The surface we're looking at is a stretch of beta strands, edged by a helix and loops, where phenylalanines and prolines lie among charged side chains. It belongs to a DUF4440 domain-containing protein from Streptosporangiaceae, and a helical minibinder of 66 residues covers it.

Here is the target: MAGTLLDDLYEAERRLQKAQLLGDVEELDRLLDERLVFTGPPDGRLHTEAKPLDLHNHRSRTQVMTKVAEEDLTVVVSGTTGVTCFLGTLEGAFAGEPFAGRLRYTRTWVHTDEYGWRVLAAHASEA

And here is the starting binder: MAEELSEEEIERLAEEARRELRRYGIDPRGSPARVVLALMFLYGFGYPSLDAESLRRIFRAVREER

The predicted pose of the binder on its target:
């Protein structure tokens, strides 16, 4: 019946990856914290407007994913803070141009009873 | 705001992008899939005012030698 916070975070990570693959903007909106910050390849550049731009790119179909896969998923929970780490494989098209790559992800999540788990921060680097 | 970017503006943005890619060790004429991945992360979150066609023109120009 009731899951642990740890089990819930495993599920939340899988929900997020499925939402990215399907371009499910409503689910992405539920899983991403409004304060989301992101640092990405190749330079670790900080993006403080990550949520609205990510939703925009999916909603407009500028970003279309054809593969979102994980391996080596590790999940850690400490109180209401969670961390997911994994080696990701991403494929898709951006602005009609195909892309593919392998990325090492770390996501930091926060939990509330009202909303469950939401991503507060993420980092991706080329693997 | 309805006007398309000129070829000159596209090339200017493409050269800026090529410079950024090279700065971080990515050959703009290398693997197309890797180049587009890097451009998505570098510019996909920074260009909300550009439509998909303009982004495509820039990304294609990045891979063409000048």
């Amino acid at each position: 019946m009731a899951g642990t916070l740890l089990d819930d975070l495993y599920e939340a990570e899988r929900r997020l990856q499925k939402a990215q693959l399907l371009g499910d903007v409503e689910e992405l909106d539920r899983l991403l914290d409004e304060r989301l910050v992101f640092t990405g390849p190749p330079d670790g550049r900080l993006h403080t407007e990550a949520k609205p731009l990510d939703l925009h790119n999916h909603r407009s179909r500028t970003q279309v994913m054809t593969k979102v896969a994980e391996e080596d998923l590790t999940v850690v929970v400490s109180g209401t803070t969670g961390v997911t780490c994994f080696l990701g494989t991403l494929e898709g098209a951006f602005a009609g141009e195909p892309f593919a790559g392998r990325l090492r992800y770390t996501r930091t999540w926060v939990h509330t009873d009202e909303y469950g788990w939401r991503v507060l921060a993420a980092h991706a680097s080329e693997a | 705001m309805a006007e398309e970017l000129s070829e000159e503006e596209i090339e200017r943005l493409a050269e800026e992008a090529r410079r950024e890619l090279r700065r971080y060790g990515i050959d703009p004429r290398g693997s197309p899939a890797r180049v587009v991945l890097a451009l998505m992360f570098l510019y996909g979150f920074g260009y909300p005012s550009l439509d998909a066609e303009s982004l495509r023109r820039i990304f294609r120009a990045v891979r063409e030698e000048r």

Every structure and every change in binding comes from computation, with nothing measured. Each design is made from the best so far, which we'll call the parent. The residues replaced are always the binder's, and those they touch are the target's.

## Design 1

We begin with alanine 33 to serine and aspartate 51 to asparagine. Ala33, in the second helix, rests on the target's Phe99 and Ala100, with a backbone-to-backbone hydrogen bond to Ala100. Asp51, in a loop, has no lasting contact.

Predicted binding is reduced. Ser33 keeps the packing but loses the hydrogen bond, a plausible cause, though Asn51 may contribute.

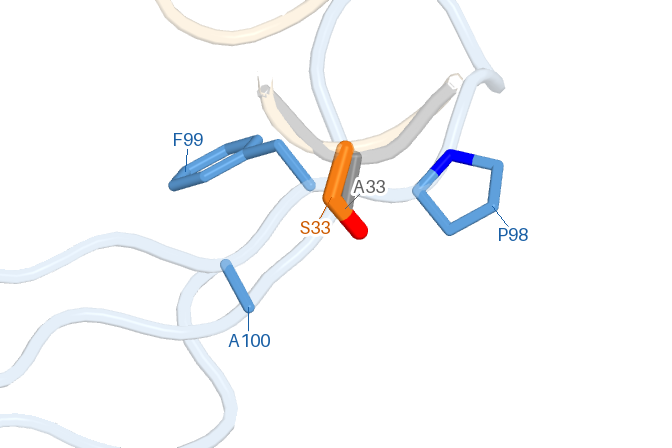
Alanine 33 to serine, old side chain gray and new orange, with the target's Pro98, Phe99 and Ala100 in blue. Here and below, any dashes link polar atoms that lie close in one sampled model; the discussion ignores those that don't recur across predictions.

## Design 2

Alanine 33 to serine now comes with glutamate 20 to aspartate. Glu20, in the first helix, forms a salt bridge with the target's Arg45, near the like-charged Asp43.

The modelled interaction gets weaker. The shorter Asp20 loses touch with the target, and Ser33 retains only Phe99. Either loss could matter.

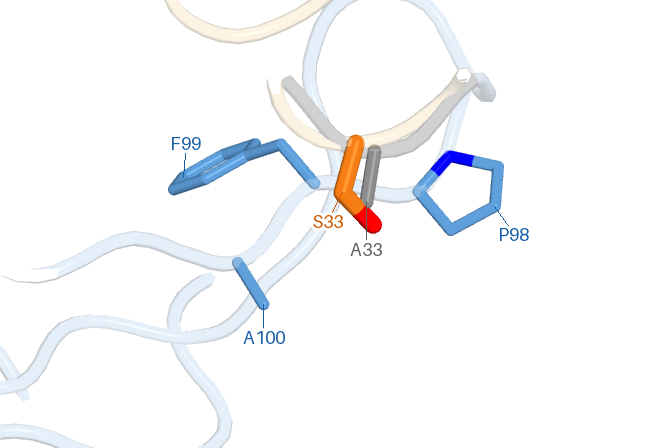
Alanine 33 to serine, beside the target's Phe99 and Ala100.

## Design 3

Next come alanine 33 to tyrosine and arginine 34 to threonine. Ala33 bonds to Ala100, while Arg34 pairs with Glu126.

Predicted binding is greatly reduced. Tyr33 reaches Pro98, but the backbone bond and salt bridge both disappear, and Thr34 only grazes Ala100. Alanine's small size may be what lets the backbones meet.

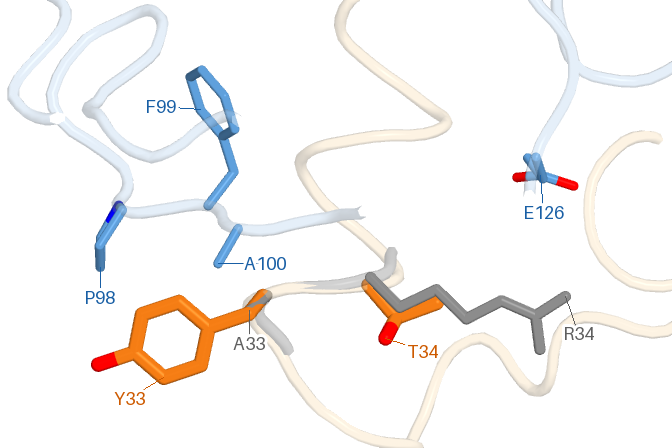
Alanine 33 to tyrosine and arginine 34 to threonine, near the target's Ala100 and Glu126.

## Design 4

Consider methionine 40 to tyrosine with arginine 60 to glutamate. Met40 lies against the target's Gln63, Phe94 and Phe99; Arg60, in the third helix, bridges to Glu97.

The modelled interaction gets much weaker. Tyr40 hydrogen-bonds to Gln63 but leaves Phe99, and Glu60 has no stable contact, perhaps because Glu97 repels it. We can't separate the two effects.

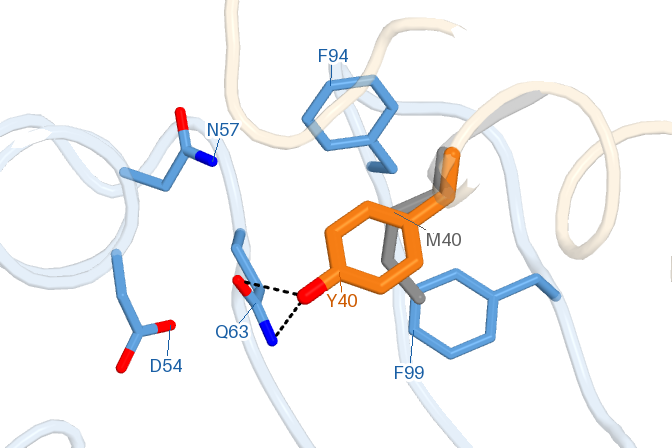
Methionine 40 to tyrosine, among the target's Gln63, Phe94 and Phe99.

## Design 5

Here we have arginine 34 to lysine and valine 36 to arginine. Arg34 pairs with Glu126, and Val36, on the same helix, sits against Glu97, Pro98 and Phe99.

Predicted binding is sharply reduced. The binder can't be placed reliably, so we have no new contacts to interpret.

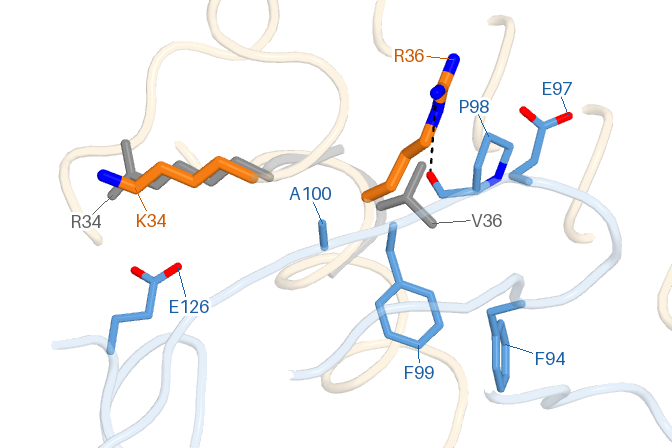
Arginine 34 to lysine and valine 36 to arginine, with the target's Glu97, Phe99 and Glu126.

## Design 6

Now take glutamate 20 to arginine and leucine 37 to alanine. Glu20 pairs with the target's Arg45, and Leu37 leans on Phe99.

The result is a weaker modelled interaction. Arg20 puts a positive charge beside Arg45, while Ala37 still meets Phe99 but offers less hydrophobic surface. Both are possible costs.

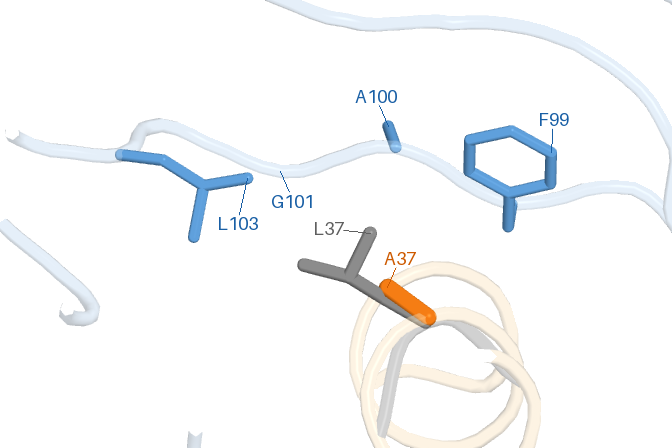
Leucine 37 to alanine, near the target's Phe99 and Gly101.

## Design 7

What about valine 36 to arginine alone, at the contact with Glu97, Pro98 and Phe99?

Predicted binding is greatly reduced, again without a trustworthy placement. This replacement is enough to harm this parent without Lys34, although we can't see how.

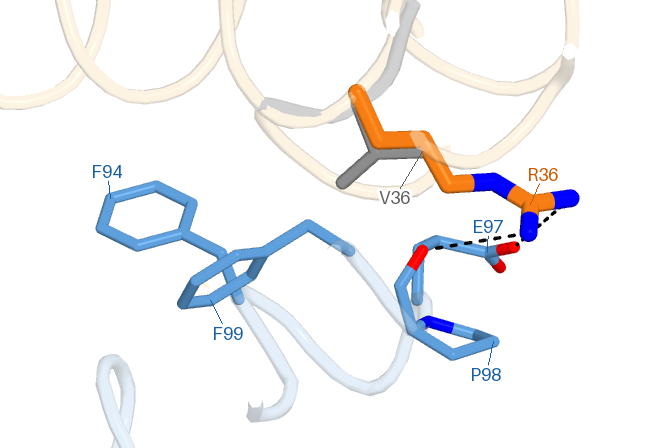
Valine 36 to arginine, with the target's Glu97, Pro98 and Phe99.

## Design 8

We turn to alanine 38 to methionine. Ala38 sits in the second helix and makes no consistent contact.

Predicted binding is improved, and this becomes the parent. Met38 reaches the target's Pro41, Pro42 and Glu126, and the binder's Leu37 picks up Gly101. The long, flexible side chain probably fills space that alanine leaves empty, covering the nonpolar proline rings.

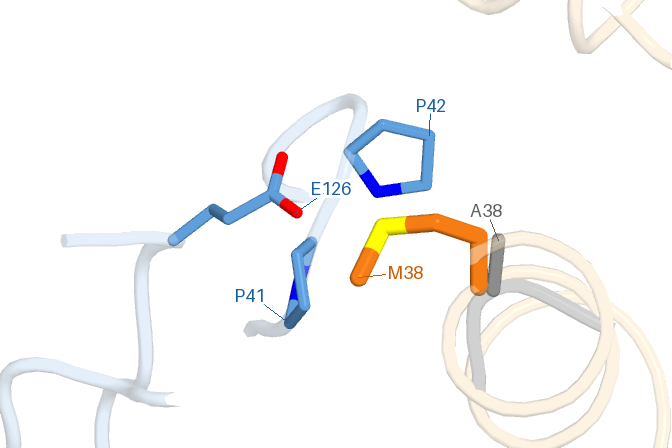
Alanine 38 to methionine, beside the target's Pro41, Pro42 and Glu126.

## Design 9

This design combines phenylalanine 41 to leucine with proline 48 to methionine. Phe41 nestles against the target's Phe38, Pro41 and Leu103, and its backbone bonds to His47. Pro48, in a loop, touches Leu53.

The modelled interaction weakens. Leu41 loses Leu103 and the His47 bond, Met48 adds His56, and the binder's Arg56 leaves Ala95. Leucine may underfill the ring's space, though it isn't tested alone.

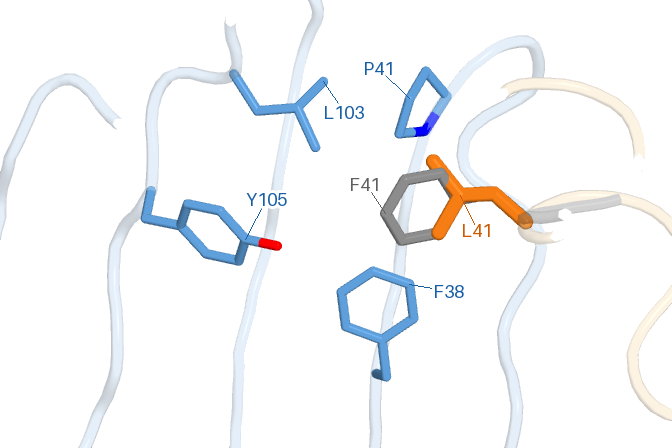
Phenylalanine 41 to leucine, among the target's Phe38, Pro41 and Leu103.

## Design 10

Valine 36 to arginine returns on the Met38 parent, where valine still touches Glu97, Pro98 and Phe99.

Predicted binding is reduced. Arg36 keeps those neighbours, bridges to Glu97 and bonds to Pro98's backbone, but the binder's Arg63 loses its own Glu97 bridge. A compact, nonpolar side chain may simply fit here better.

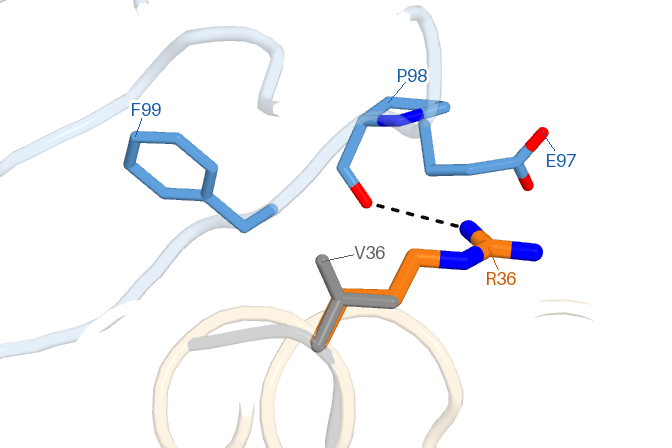
Valine 36 to arginine, facing the target's Glu97, Pro98 and Phe99.

## Design 11

Next is glutamate 20 to arginine alone, replacing the partner of the target's Arg45.

Predicted binding is essentially unchanged. Arg20 bridges to Asp43 but sits near Arg45, so attraction and repulsion seem to trade places. That points toward Ala37 as the cost in design 6, although the parents differ.

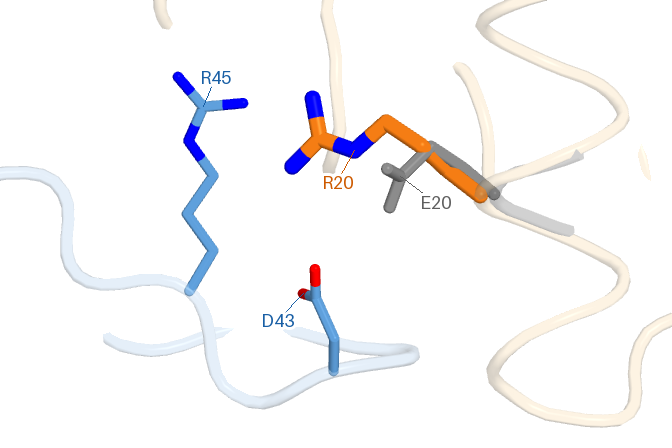
Glutamate 20 to arginine, near the target's Asp43 and Arg45.

## Design 12

In the binder's loop, we have phenylalanine 45 to glutamine. Phe45 lies against His47 and Asp54, with a backbone hydrogen bond to His47.

The modelled interaction holds about level, and the parent stays. Gln45 touches His47 and Leu53 without that bond, suggesting a tolerant position.

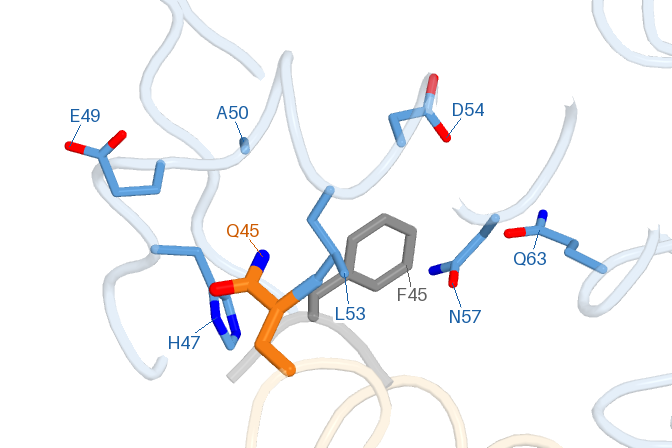
Phenylalanine 45 to glutamine, beside the target's His47, Leu53 and Asp54.

## Design 13

Tyrosine 24 to asparagine is paired with leucine 37 to tyrosine. Tyr24, in the first helix, covers Pro42 and Asp43; Leu37 meets Phe99 and Gly101.

We see reduced predicted binding. Asn24 keeps only Pro42, while Tyr37 adds Ala100 and Leu103. Losing the ring at 24 or crowding at 37 could be responsible; touching more residues doesn't guarantee a better fit.

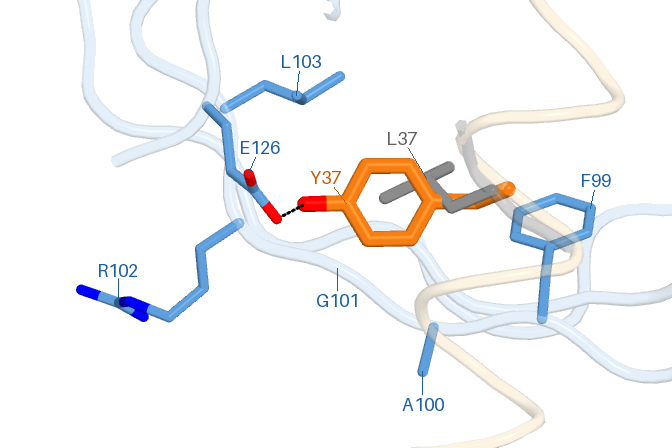
Leucine 37 to tyrosine, along the target's Phe99, Ala100, Gly101 and Leu103.

## Design 14

Phenylalanine 45 to serine puts a small polar group where the ring meets His47 and Asp54.

Predicted binding stays about the same. Ser45 touches only Leu53, and the binder's Gly44 loses its backbone bond to Asn57. The contacts don't explain why these losses cost so little.

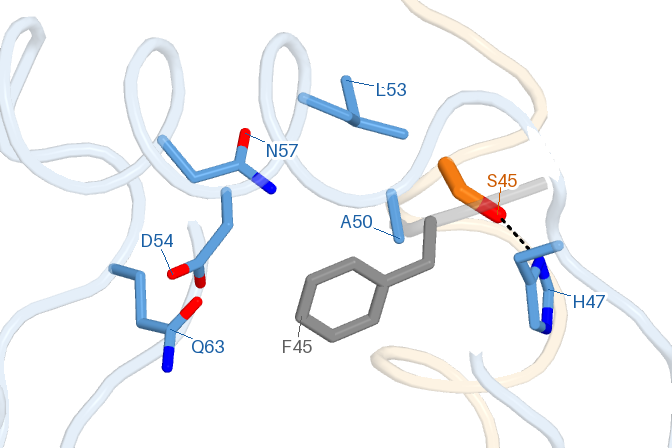
Phenylalanine 45 to serine, near the target's His47, Leu53 and Asn57.

## Design 15

Now consider phenylalanine 45 to tyrosine with arginine 63 to isoleucine. Phe45 contacts His47 and Asp54, and Arg63 bridges to Glu97.

The modelled interaction gets stronger, and both replacements carry forward. Tyr45 keeps the old contacts, adds Leu53 and hydrogen-bonds to the target's Gln63, while Ile63 only brushes Glu97. The added hydroxyl is an appealing explanation, but neither replacement is tested alone.

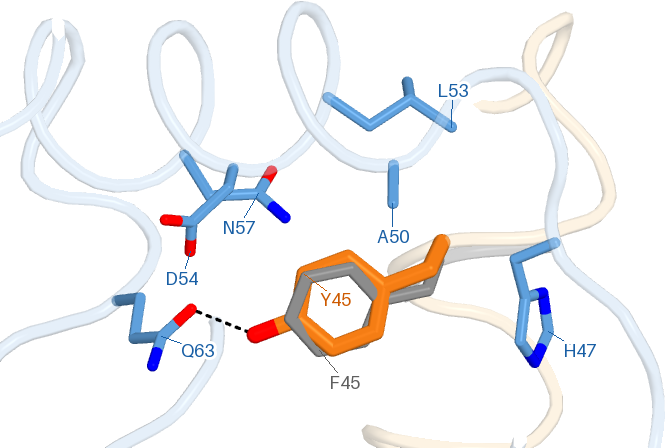
Phenylalanine 45 to tyrosine, among the target's His47, Leu53, Asp54 and Gln63.

## Design 16

Glutamate 20 to arginine comes with arginine 60 to histidine. The old residues form salt bridges with the target's Arg45 and Glu97, respectively.

There is no clear change in predicted binding. Arg20 sits near Arg45's like charge, and His60 hydrogen-bonds to Glu97, possibly standing in for the lost bridge.

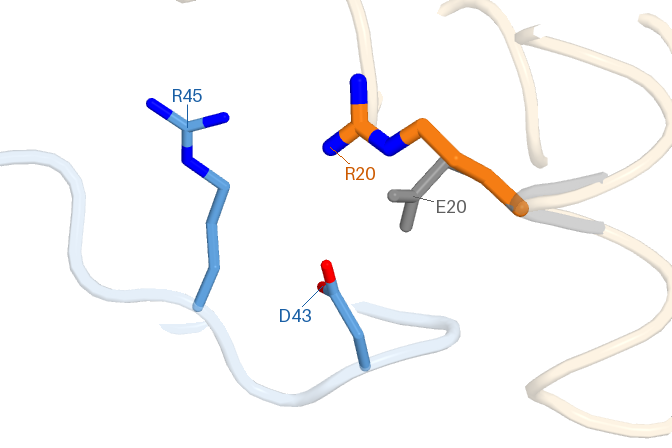
Glutamate 20 to arginine, beside the target's Asp43 and Arg45.

## Design 17

In the third helix, we have leucine 55 to methionine and phenylalanine 59 to leucine. Both old residues rest on Phe94.

The modelled interaction is about as strong as before. Both retain Phe94, with Met55 adding Ala95 and Leu59 adding Glu97. Elsewhere, the binder's Tyr45 gains Ala50 but loses its hydrogen bonds, and Ala52 leaves the target's Thr62. Gains and losses may cancel.

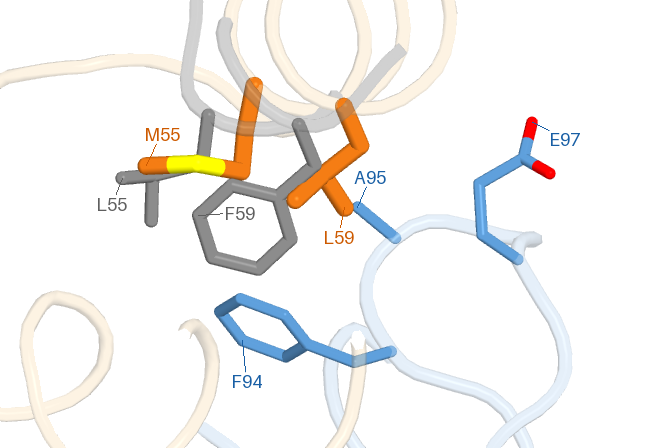
Leucine 55 to methionine and phenylalanine 59 to leucine, around the target's Phe94, Ala95 and Glu97.

## Design 18

Glutamate 20 to arginine appears alone on the parent from design 15, where Glu20 pairs with the target's Arg45.

Predicted binding is effectively unchanged. Arg20 lies near Arg45 with no compensating bridge, so the original pairing probably contributes little.

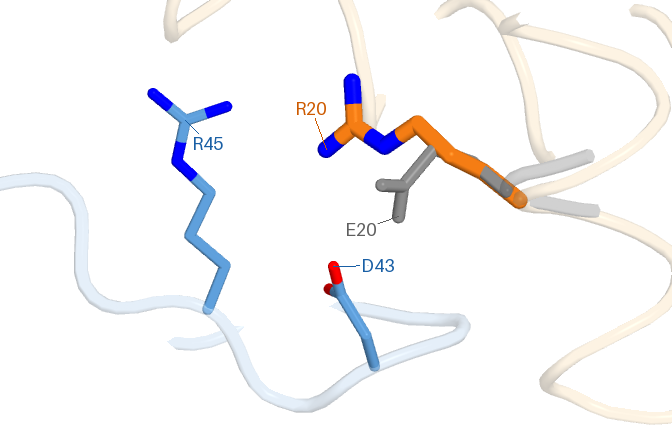
Glutamate 20 to arginine, with the target's Asp43 and Arg45.

## Design 19

On that same parent comes valine 36 to arginine, where valine lies over Glu97, Pro98 and Phe99.

The modelled interaction gets weaker, although Arg36 again bridges to Glu97 and bonds to Pro98's backbone. The binder's Arg63 is already gone, so competition with it can't be the general explanation. The contacts leave this unexplained; stripping water from a large charged group may cost more than its bonds repay.

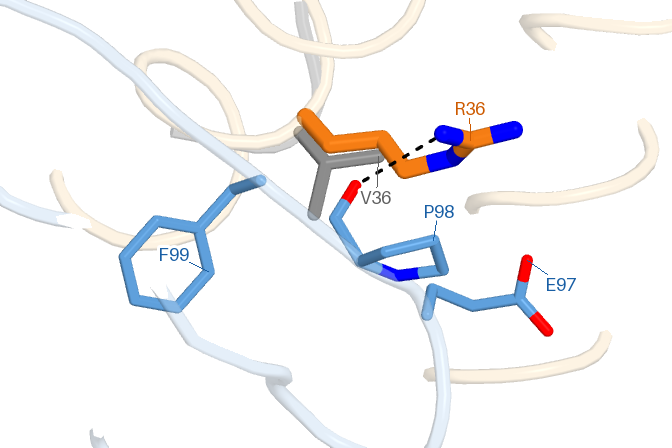
Valine 36 to arginine, beside the target's Glu97, Pro98 and Phe99.

## What the target wants

The best overall is design 15, with predicted binding greatly improved over the start. It carries alanine 38 to methionine, phenylalanine 45 to tyrosine and arginine 63 to isoleucine.

Here is its sequence: MAEELSEEEIERLAEEARRELRRYGIDPRGSPARVVLMLMFLYGYGYPSLDAESLRRIFRAVIEER

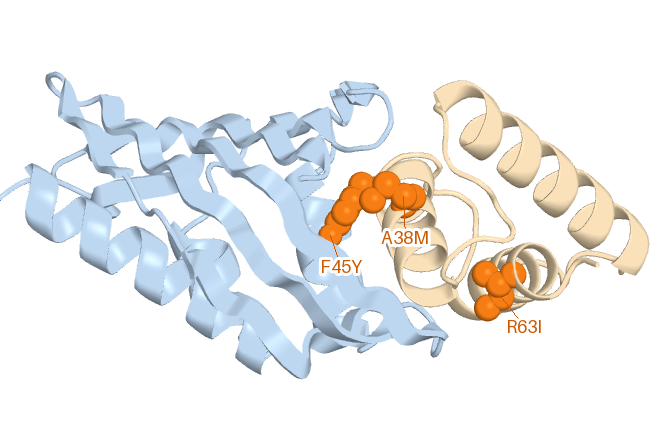
The final complex, target pale blue and binder pale orange, with side chains that differ from the start as orange spheres.

The predictions favor a largely hydrophobic second helix on the binder. The clearest evidence supports compact Val36 against the target's Pro98 and Phe99, and long Met38 reaching Pro41 and Pro42. Paired replacements suggest, less firmly, keeping the binder's small Ala33 for its backbone bond, positive Arg34, nonpolar Leu37 and Met40, and aromatic Tyr24 and Phe41.

Around that core, the favored binder has tyrosine at the otherwise tolerant position 45, hydrophobic residues at 55 and 59 over the target's Phe94, and a hydrogen-bond donor at 60 for Glu97. Position 20 accepts either charge. Above all, the predictions argue against arginine at 36 and, more tentatively, against enlarging 33, shrinking 37 or 41, or placing an acid at 60.